Mutating an antibody Fv against a bacterial DUF3996 protein

A leucine in one loop of the target, a bacterial DUF3996 domain-containing protein, lies against the first and second heavy-chain binding loops of the starting antibody. The site around it combines aromatic side chains with basic ones. All structures and outcomes here are computed, with each predicted complex judged at its interface, and none is measured.

Target: MIFILSLTLEAGMGWGERYFPPGEFLKVSFDRPFPLSLSLHHHTSSSTSFFRLPFTGGYGLKYKNLRVEAGGGGFLYMLERENMRKWGFLPLFYLSGGLYPREKIVLKITLEERLDGTLAPDFMAFSFGIEL

Starting Fv: VH: EVQLVQSGAEVKKPGESLKISCRGSGYTFTNYYIGWVRQMPGKGLEWMGIISPYYSRTRYSPSFQGQVTISADKSINTAYLQWSSLKASDTAMYYCARVKLQYSGLIQYLDYWGQGTLVTVSS VL: DIQMTQSPSSLSASVGDRVTITCRASQSGVIFINWYQQKPGKTPKLLIYADDVLQSGVPSRFSGSGSGTDFTLTISSLQPEDFATYYCQQFGPNGIGSFGQGTKVEIK

Modelled complex:
Amino acid sequence: MIFILSLTLEAGMGWGERYFPPGEFLKVSFDRPFPLSLSLHHHTSSSTSFFRLPFTGGYGLKYKNLRVEAGGGGFLYMLERENMRKWGFLPLFYLSGGLYPREKIVLKITLEERLDGTLAPDFMAFSFGIEL
Amino acid sequence: EVQLVQSGAEVKKPGESLKISCRGSGYTFTNYYIGWVRQMPGKGLEWMGIISPYYSRTRYSPSFQGQVTISADKSINTAYLQWSSLKASDTAMYYCARVKLQYSGLIQYLDYWGQGTLVTVSS
Amino acid sequence: DIQMTQSPSSLSASVGDRVTITCRASQSGVIFINWYQQKPGKTPKLLIYADDVLQSGVPSRFSGSGSGTDFTLTISSLQPEDFATYYCQQFGPNGIGSFGQGTKVEIK
Repeated sequence: MIFILSLTLEAGMGWGERYFPPGEFLKVSFDRPFPLSLSLHHHTSSSTSFFRLPFTGGYGLKYKNLRVEAGGGGFLYMLERENMRKWGFLPLFYLSGGLYPREKIVLKITLEERLDGTLAPDFMAFSFGIEL
Repeated sequence: EVQLVQSGAEVKKPGESLKISCRGSGYTFTNYYIGWVRQMPGKGLEWMGIISPYYSRTRYSPSFQGQVTISADKSINTAYLQWSSLKASDTAMYYCARVKLQYSGLIQYLDYWGQGTLVTVSS
Repeated sequence: DIQMTQSPSSLSASVGDRVTITCRASQSGVIFINWYQQKPGKTPKLLIYADDVLQSGVPSRFSGSGSGTDFTLTISSLQPEDFATYYCQQFGPNGIGSFGQGTKVEIK
């Protein structure tokens, strides 16, 4: 069986810790058989690039024009300076709230938290999505 | 202009309690963590633990877990290090330091240090 | 837990010498290393963070490098004011860190 199911494309901005520069991202999400997503994030300071590739899955509820979703996954990352590049992987949890002002259009707020002992929410994002 | 000012030197006897302080100024106190570092006489630096003053959440180095209490009062921009019962082996210099985090804490470092508080525990 | 071992534990060098201090992690998983200077009777001071980024106000004769488990602080031309003990430090991802034992640098 070929699943031609709802596909959501999102673009947004997010912030890590208070001294992180804002980052932008693109995300592709599927709602069936359960919420899954893959996104690419880029944060830049004056001399350092921080790339993240989150992939997540979870469980969501939609009631009328409101949506709540929670789940987990991980992200690959790369930190890059002129003569330095470091890679790694960190697990994450997320909580997301969404509003549908129109059919197939969603506005989301997402909170991410790392499992590595961070003392505060790691990342907050606002995004705009179009269901296809 | 960033300053961490610690409370004055203490002379104590074994079994007494003690609470020393570290007051931050010249920056938004709740935007940074505070770490504590011990230096015993003639010895190197030892990491004790860290607090987020905004969330009042702490992490201790394993060798200090259960030995001290780290706390903060963000209303007066102050962090604390506390013993319920001092031992002679607690004689040391104690530093507080501001912890700066970058890139979700992948980069962490102690950019400003307090002047230190000398604690002497002798009978 | 990751232990940091510095070598040498002490050294003597002349003004103008190139000085190298090594810091080795007991296992992989160390992301970044910081370096601190402590002059006798003084509070520690940050020199280098994130392996190789020089803190503001630190002279350019100081540099850091390293990868994997081996990290290095270099003083390209030792000055009289560089008489101090130097410490490397790593932080674990959960806010738990460790210092090396220190390297005492004495001027001949």

Numbering is sequential along each chain. Antibody residues are marked HC (heavy chain) or LC (light chain), and unmarked residues are the target's. Each step is compared with the parent, the best design so far.

The first step, HC N31W + HC L106W + LC F32W, gives a predicted loss. In the parent, HC N31 hydrogen bonds to R18, HC L106 lies against F50, Y77 and L79, and LC F32 rests on L79, M84 and K86. The tryptophans may be too bulky, but the mutant cannot be placed reliably enough to tell.

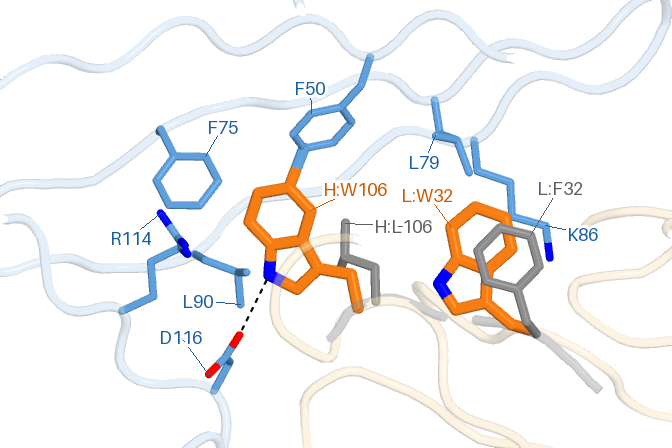
HC L106W and LC F32W near F50, L79 and K86, with old side chains gray, new ones orange and target residues blue. The close-ups each come from a single predicted structure, whose polar contacts are dashed; the text goes by what most predictions agree on, which may be fewer bonds.

HC S52N + LC F32I is predicted to bind better. In CDR-H2, HC N52 keeps the serine's contact with L119 and adds a hydrogen bond to its backbone. The smaller LC I32 retains only K86, while HC I107 takes up contact with L79. Either mutation could be responsible, and both pass into the new parent.

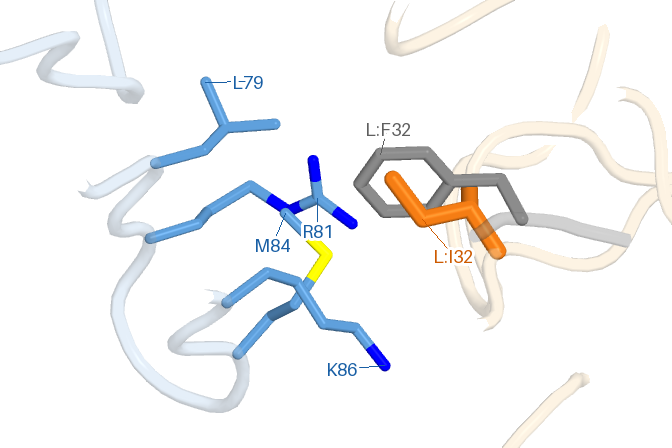
LC F32I beside L79, R81, M84 and K86.

HC Y32E + HC L101I brings a predicted loss. HC E32 hydrogen bonds to Y19, which the tyrosine only grazed, but HC I101 gives up the leucine's packing on T118. HC N31 also loses a backbone hydrogen bond to Y19, and HC N52 its bond to L119. The new contact apparently fails to repay these costs.

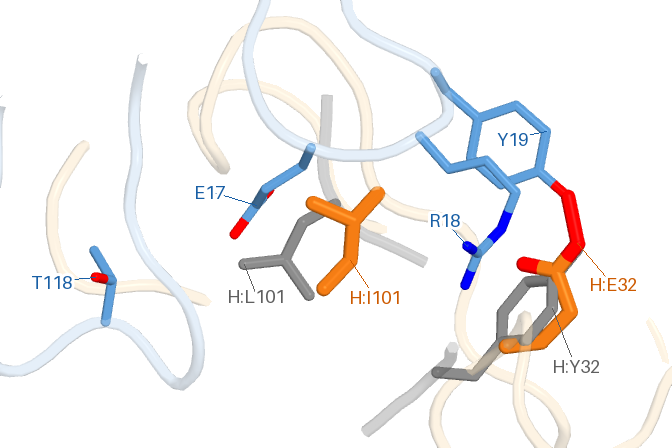
HC Y32E and HC L101I near R18, Y19 and T118.

With HC T58P + HC Y103Q + HC S104D, the predicted loss is large. HC T58 is peripheral, but in CDR-H3, HC Y103 covers P21, T48, F50 and L79, and HC S104 hydrogen bonds to R114 and D122. Removing the ring and putting an acid near D122 are plausible faults, although no dependable complex emerges to confirm either.

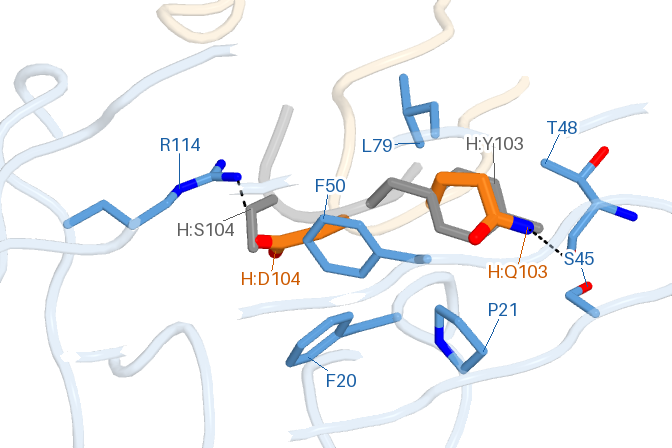
HC Y103Q and HC S104D near T48, F50, L79 and R114.

HC S104G + LC V30P yields a predicted gain. The glycine gives up the serine's contacts with F20 and D122, keeps the backbone bond to R114, and pairs backbone to backbone with Y19. Lacking a side chain may let the loop settle closer. LC P30 packs against W87 and G88, where valine touched K86, and HC Y103 gains hydrogen bonds to S47 and T48. Both mutations are kept.

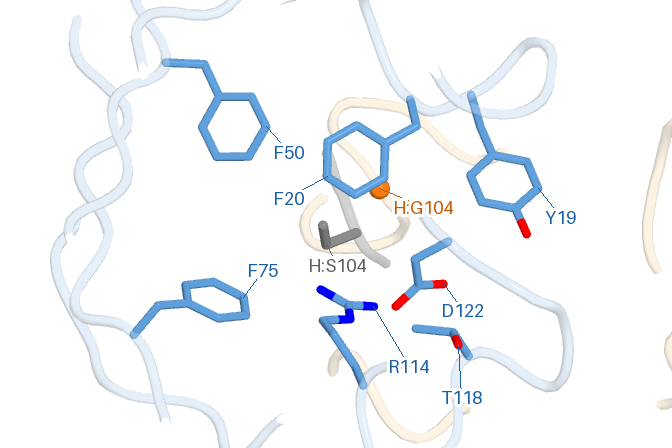
HC S104G near Y19, F20, R114 and D122.

HC Y55D + HC G104E + LC I32V is predicted to bind much worse. HC E104 forms a salt bridge with R114 and reaches F50, F75, Y77 and L90, but the glycine's backbone bonds disappear and the antibody shifts. HC D55 loses A120 and P121, and LC V32 loses K86. A carboxylate among hydrophobic groups may cost more than its salt bridge returns.

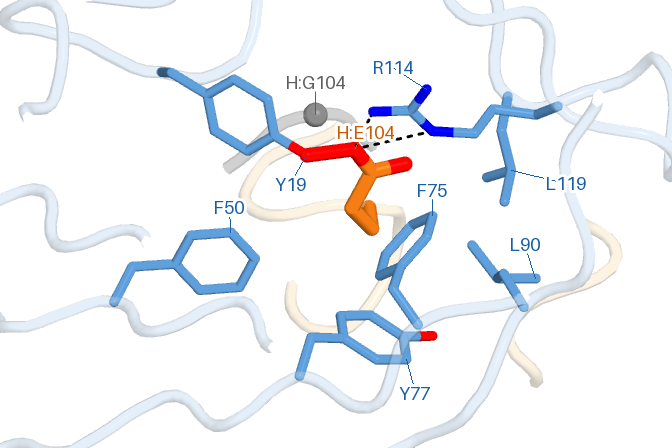
HC G104E among Y19, F50, Y77, L90 and R114.

LC D51W + LC P93Y + LC G95N produces a large predicted loss. It removes the salt bridge from LC D51 to K86 and enlarges two CDR-L3 residues that only brushed the target. Lost charge pairing or crowding could explain this, but the mutant's position is too uncertain to say.

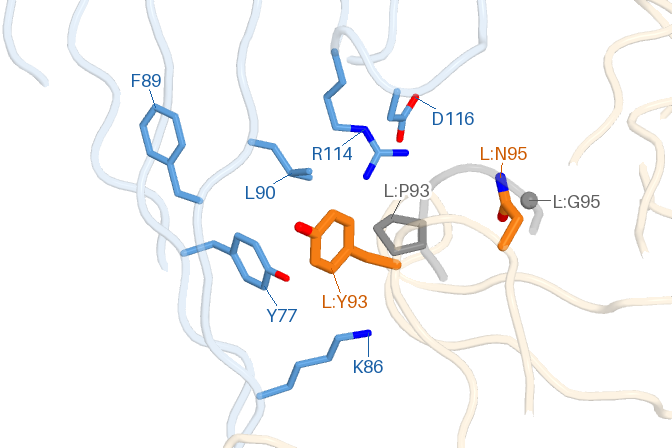
LC P93Y and LC G95N near Y77, L90, R114 and D116.

HC N31E + HC L101P + HC G105T is predicted to bind better. HC E31 turns a glancing contact with R18 into a salt bridge and bonds to Y19 through its backbone. HC T105 offers R114 a hydrogen bond that glycine did not make. HC P101 packs against Y19, as leucine did, and may stiffen CDR-H3. HC Y33 now bonds to the L119 backbone in place of HC N52. The mutations share the credit and enter the parent together.

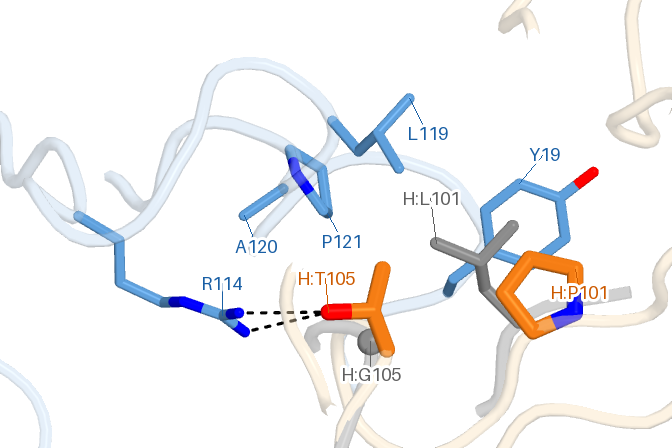
HC G105T and HC L101P near Y19, R114 and L119.

A large predicted loss follows HC Y33D + LC G95D. HC Y33 packs against both Y19 and L119, and the short aspartate trades these for a salt bridge with R18. HC E31 loses its own bridge to R18, so charge pairing has only moved while the packing has gone. LC D95 finds no lasting partner.

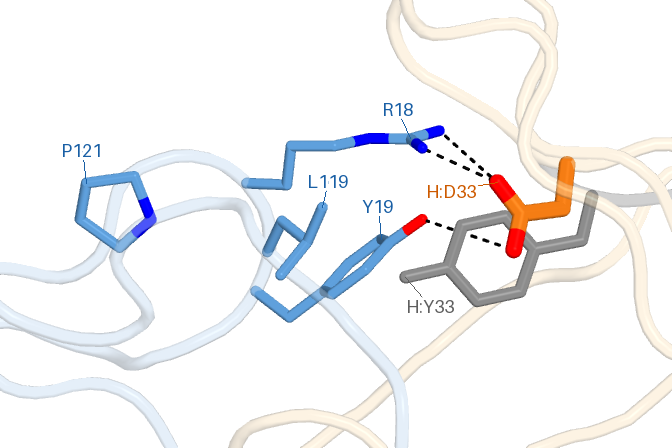
HC Y33D near R18, Y19 and L119.

HC Y103H + LC G95I is predicted to bind far worse. Histidine keeps the packing on T48, F50 and L79 but lacks the tyrosine's hydrogen bonds to S45 and S47, probably because it is shorter. LC I95 reaches T118 and L119, while LC P30 loses W87 and LC N94 loses D116. Either mutation may contribute.

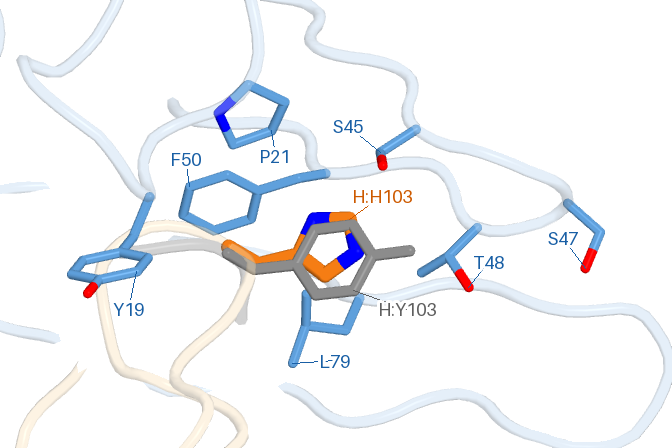
HC Y103H near S45, S47, T48, F50 and L79.

HC Y54Q + LC G92T leaves predicted binding about the same. Neither position holds a steady contact before or after mutation, and the contacts around T118 and L119 merely rearrange. The parent is retained.

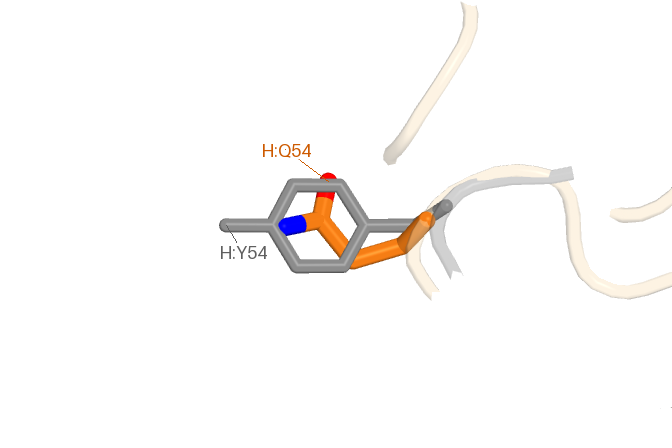
HC Y54Q, with no target residue close enough to draw.

For HC E31R + HC T105L + LC P93L, the result is a large predicted loss. HC R31 puts a positive charge beside R18, replacing attraction with likely repulsion. HC L105 has no hydroxyl to offer R114. LC L93 still touches L90 but lacks the backbone bond to R114 that proline makes in this parent.

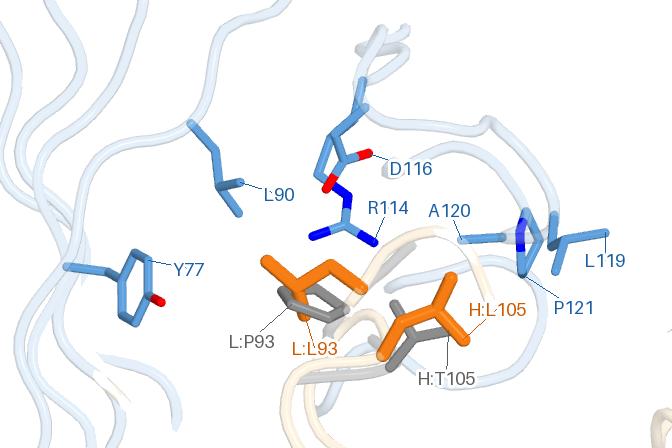
LC P93L and HC T105L near L90, R114 and L119.

HC E31W + LC P93M is also predicted to bind much worse. Tryptophan lies against R18 but cannot form a salt bridge. Methionine reaches Y77 as well as L90, yet the backbone bond to R114 is again missing. Hydrophobic contact seems a poor substitute for polar bonds to these arginines.

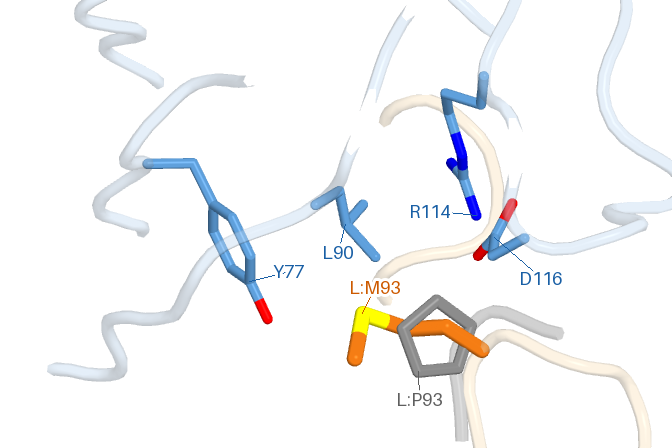
LC P93M near Y77, L90, R114 and D116.

HC I50L + HC Y103F + LC V53I gives a predicted loss. HC L50 preserves contact with L119, and LC I53 packs more fully against R81. Phenylalanine keeps the ring contacts but, like histidine, makes no hydrogen bonds to S45 and S47, and HC G104 loses its bond to R114. This suggests that the tyrosine hydroxyl matters, though no step changes it alone.

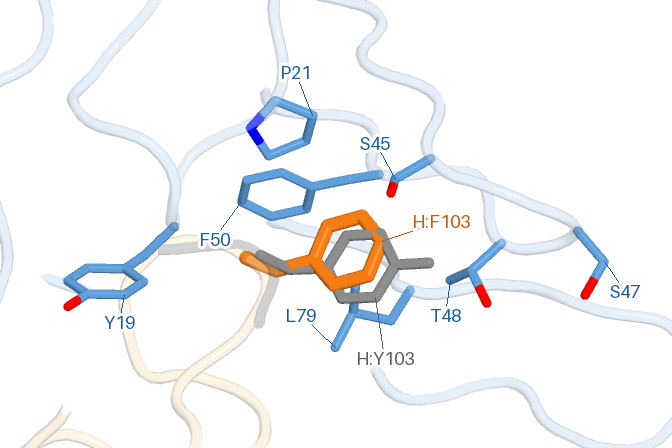
HC Y103F near S45, S47, F50 and L79.

HC Y32N + LC D51S + LC D52E leads to a large predicted loss. HC N32 loses the backbone bond to Y19. In CDR-L2, LC S51 abandons M84 and the salt bridge to K86, while LC E52 touches N83 instead of pairing with R81. Since glutamate keeps the charge, side-chain length appears to matter too.

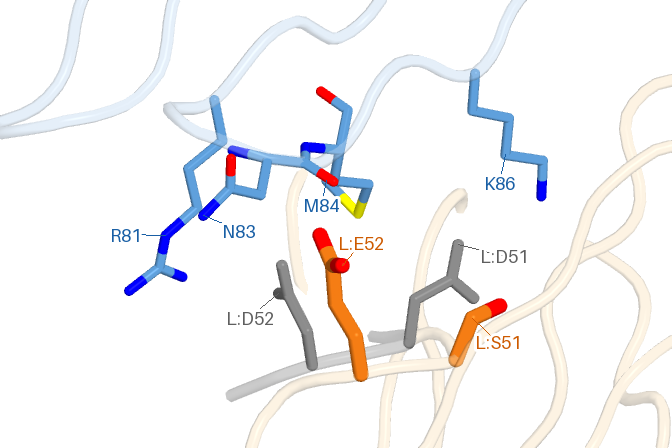
LC D52E and LC D51S near R81, N83, M84 and K86.

HC R57L + HC G104P is predicted to bind far worse. Leucine exchanges the arginine's hydrogen bond to the T118 backbone for packing on L119 and A120. Proline, which has no amide hydrogen and restricts the backbone, touches F50 and L79 but loses the bonds to Y19 and R114. As in the step with HC G104E, the antibody shifts on the target.

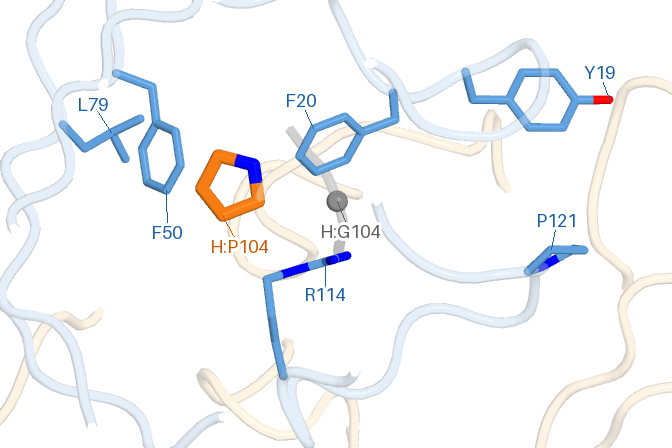
HC G104P near Y19, F50, L79 and R114.

The best design overall is the parent formed in the eighth step, carrying HC N31E + HC S52N + HC L101P + HC S104G + HC G105T + LC V30P + LC F32I. It is predicted to bind far better than the starting Fv, with moderate confidence in the modelled interface.

Final Fv: VH: EVQLVQSGAEVKKPGESLKISCRGSGYTFTEYYIGWVRQMPGKGLEWMGIINPYYSRTRYSPSFQGQVTISADKSINTAYLQWSSLKASDTAMYYCARVKPQYGTLIQYLDYWGQGTLVTVSS VL: DIQMTQSPSSLSASVGDRVTITCRASQSGPIIINWYQQKPGKTPKLLIYADDVLQSGVPSRFSGSGSGTDFTLTISSLQPEDFATYYCQQFGPNGIGSFGQGTKVEIK

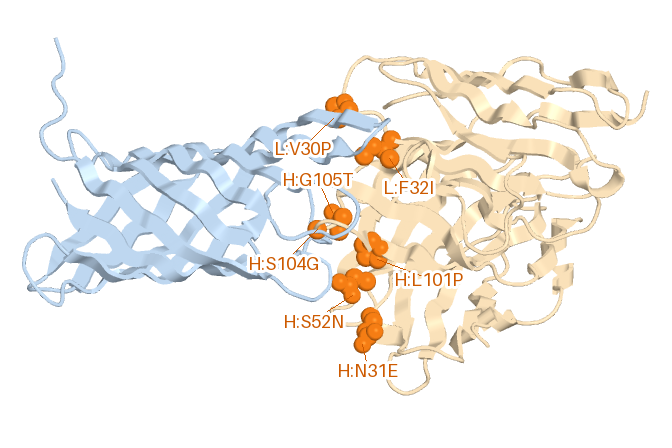
The final complex, with the target pale blue, the antibody pale orange and the mutated side chains as orange spheres.

For this target, the predictions favor a CDR-H3 that combines hydrophobic packing with close backbone bonding. HC Y103 and HC L106 cover F50 and L79, with the tyrosine also bonding to S45 and S47. HC G104 lets the backbone meet Y19 and R114, and the small polar HC T105 and the backbone of LC P93 also engage R114. Around these, the favored designs keep an aromatic HC Y33 against Y19 and L119, HC R57 at T118, and a compact LC P30 against W87. Acids pair with the basic residues: HC E31 with R18, LC D51 with K86 and LC D52 with R81.

Because mutations came in groups, each preference is an inference. The predictions argue against positive charge or tryptophan at HC 31, acids or proline at HC 104, replacing HC Y33 or HC Y103, larger residues at LC 93, and disturbing the CDR-L2 aspartates. A new salt bridge or extra packing is not favored when established contacts are lost to make it.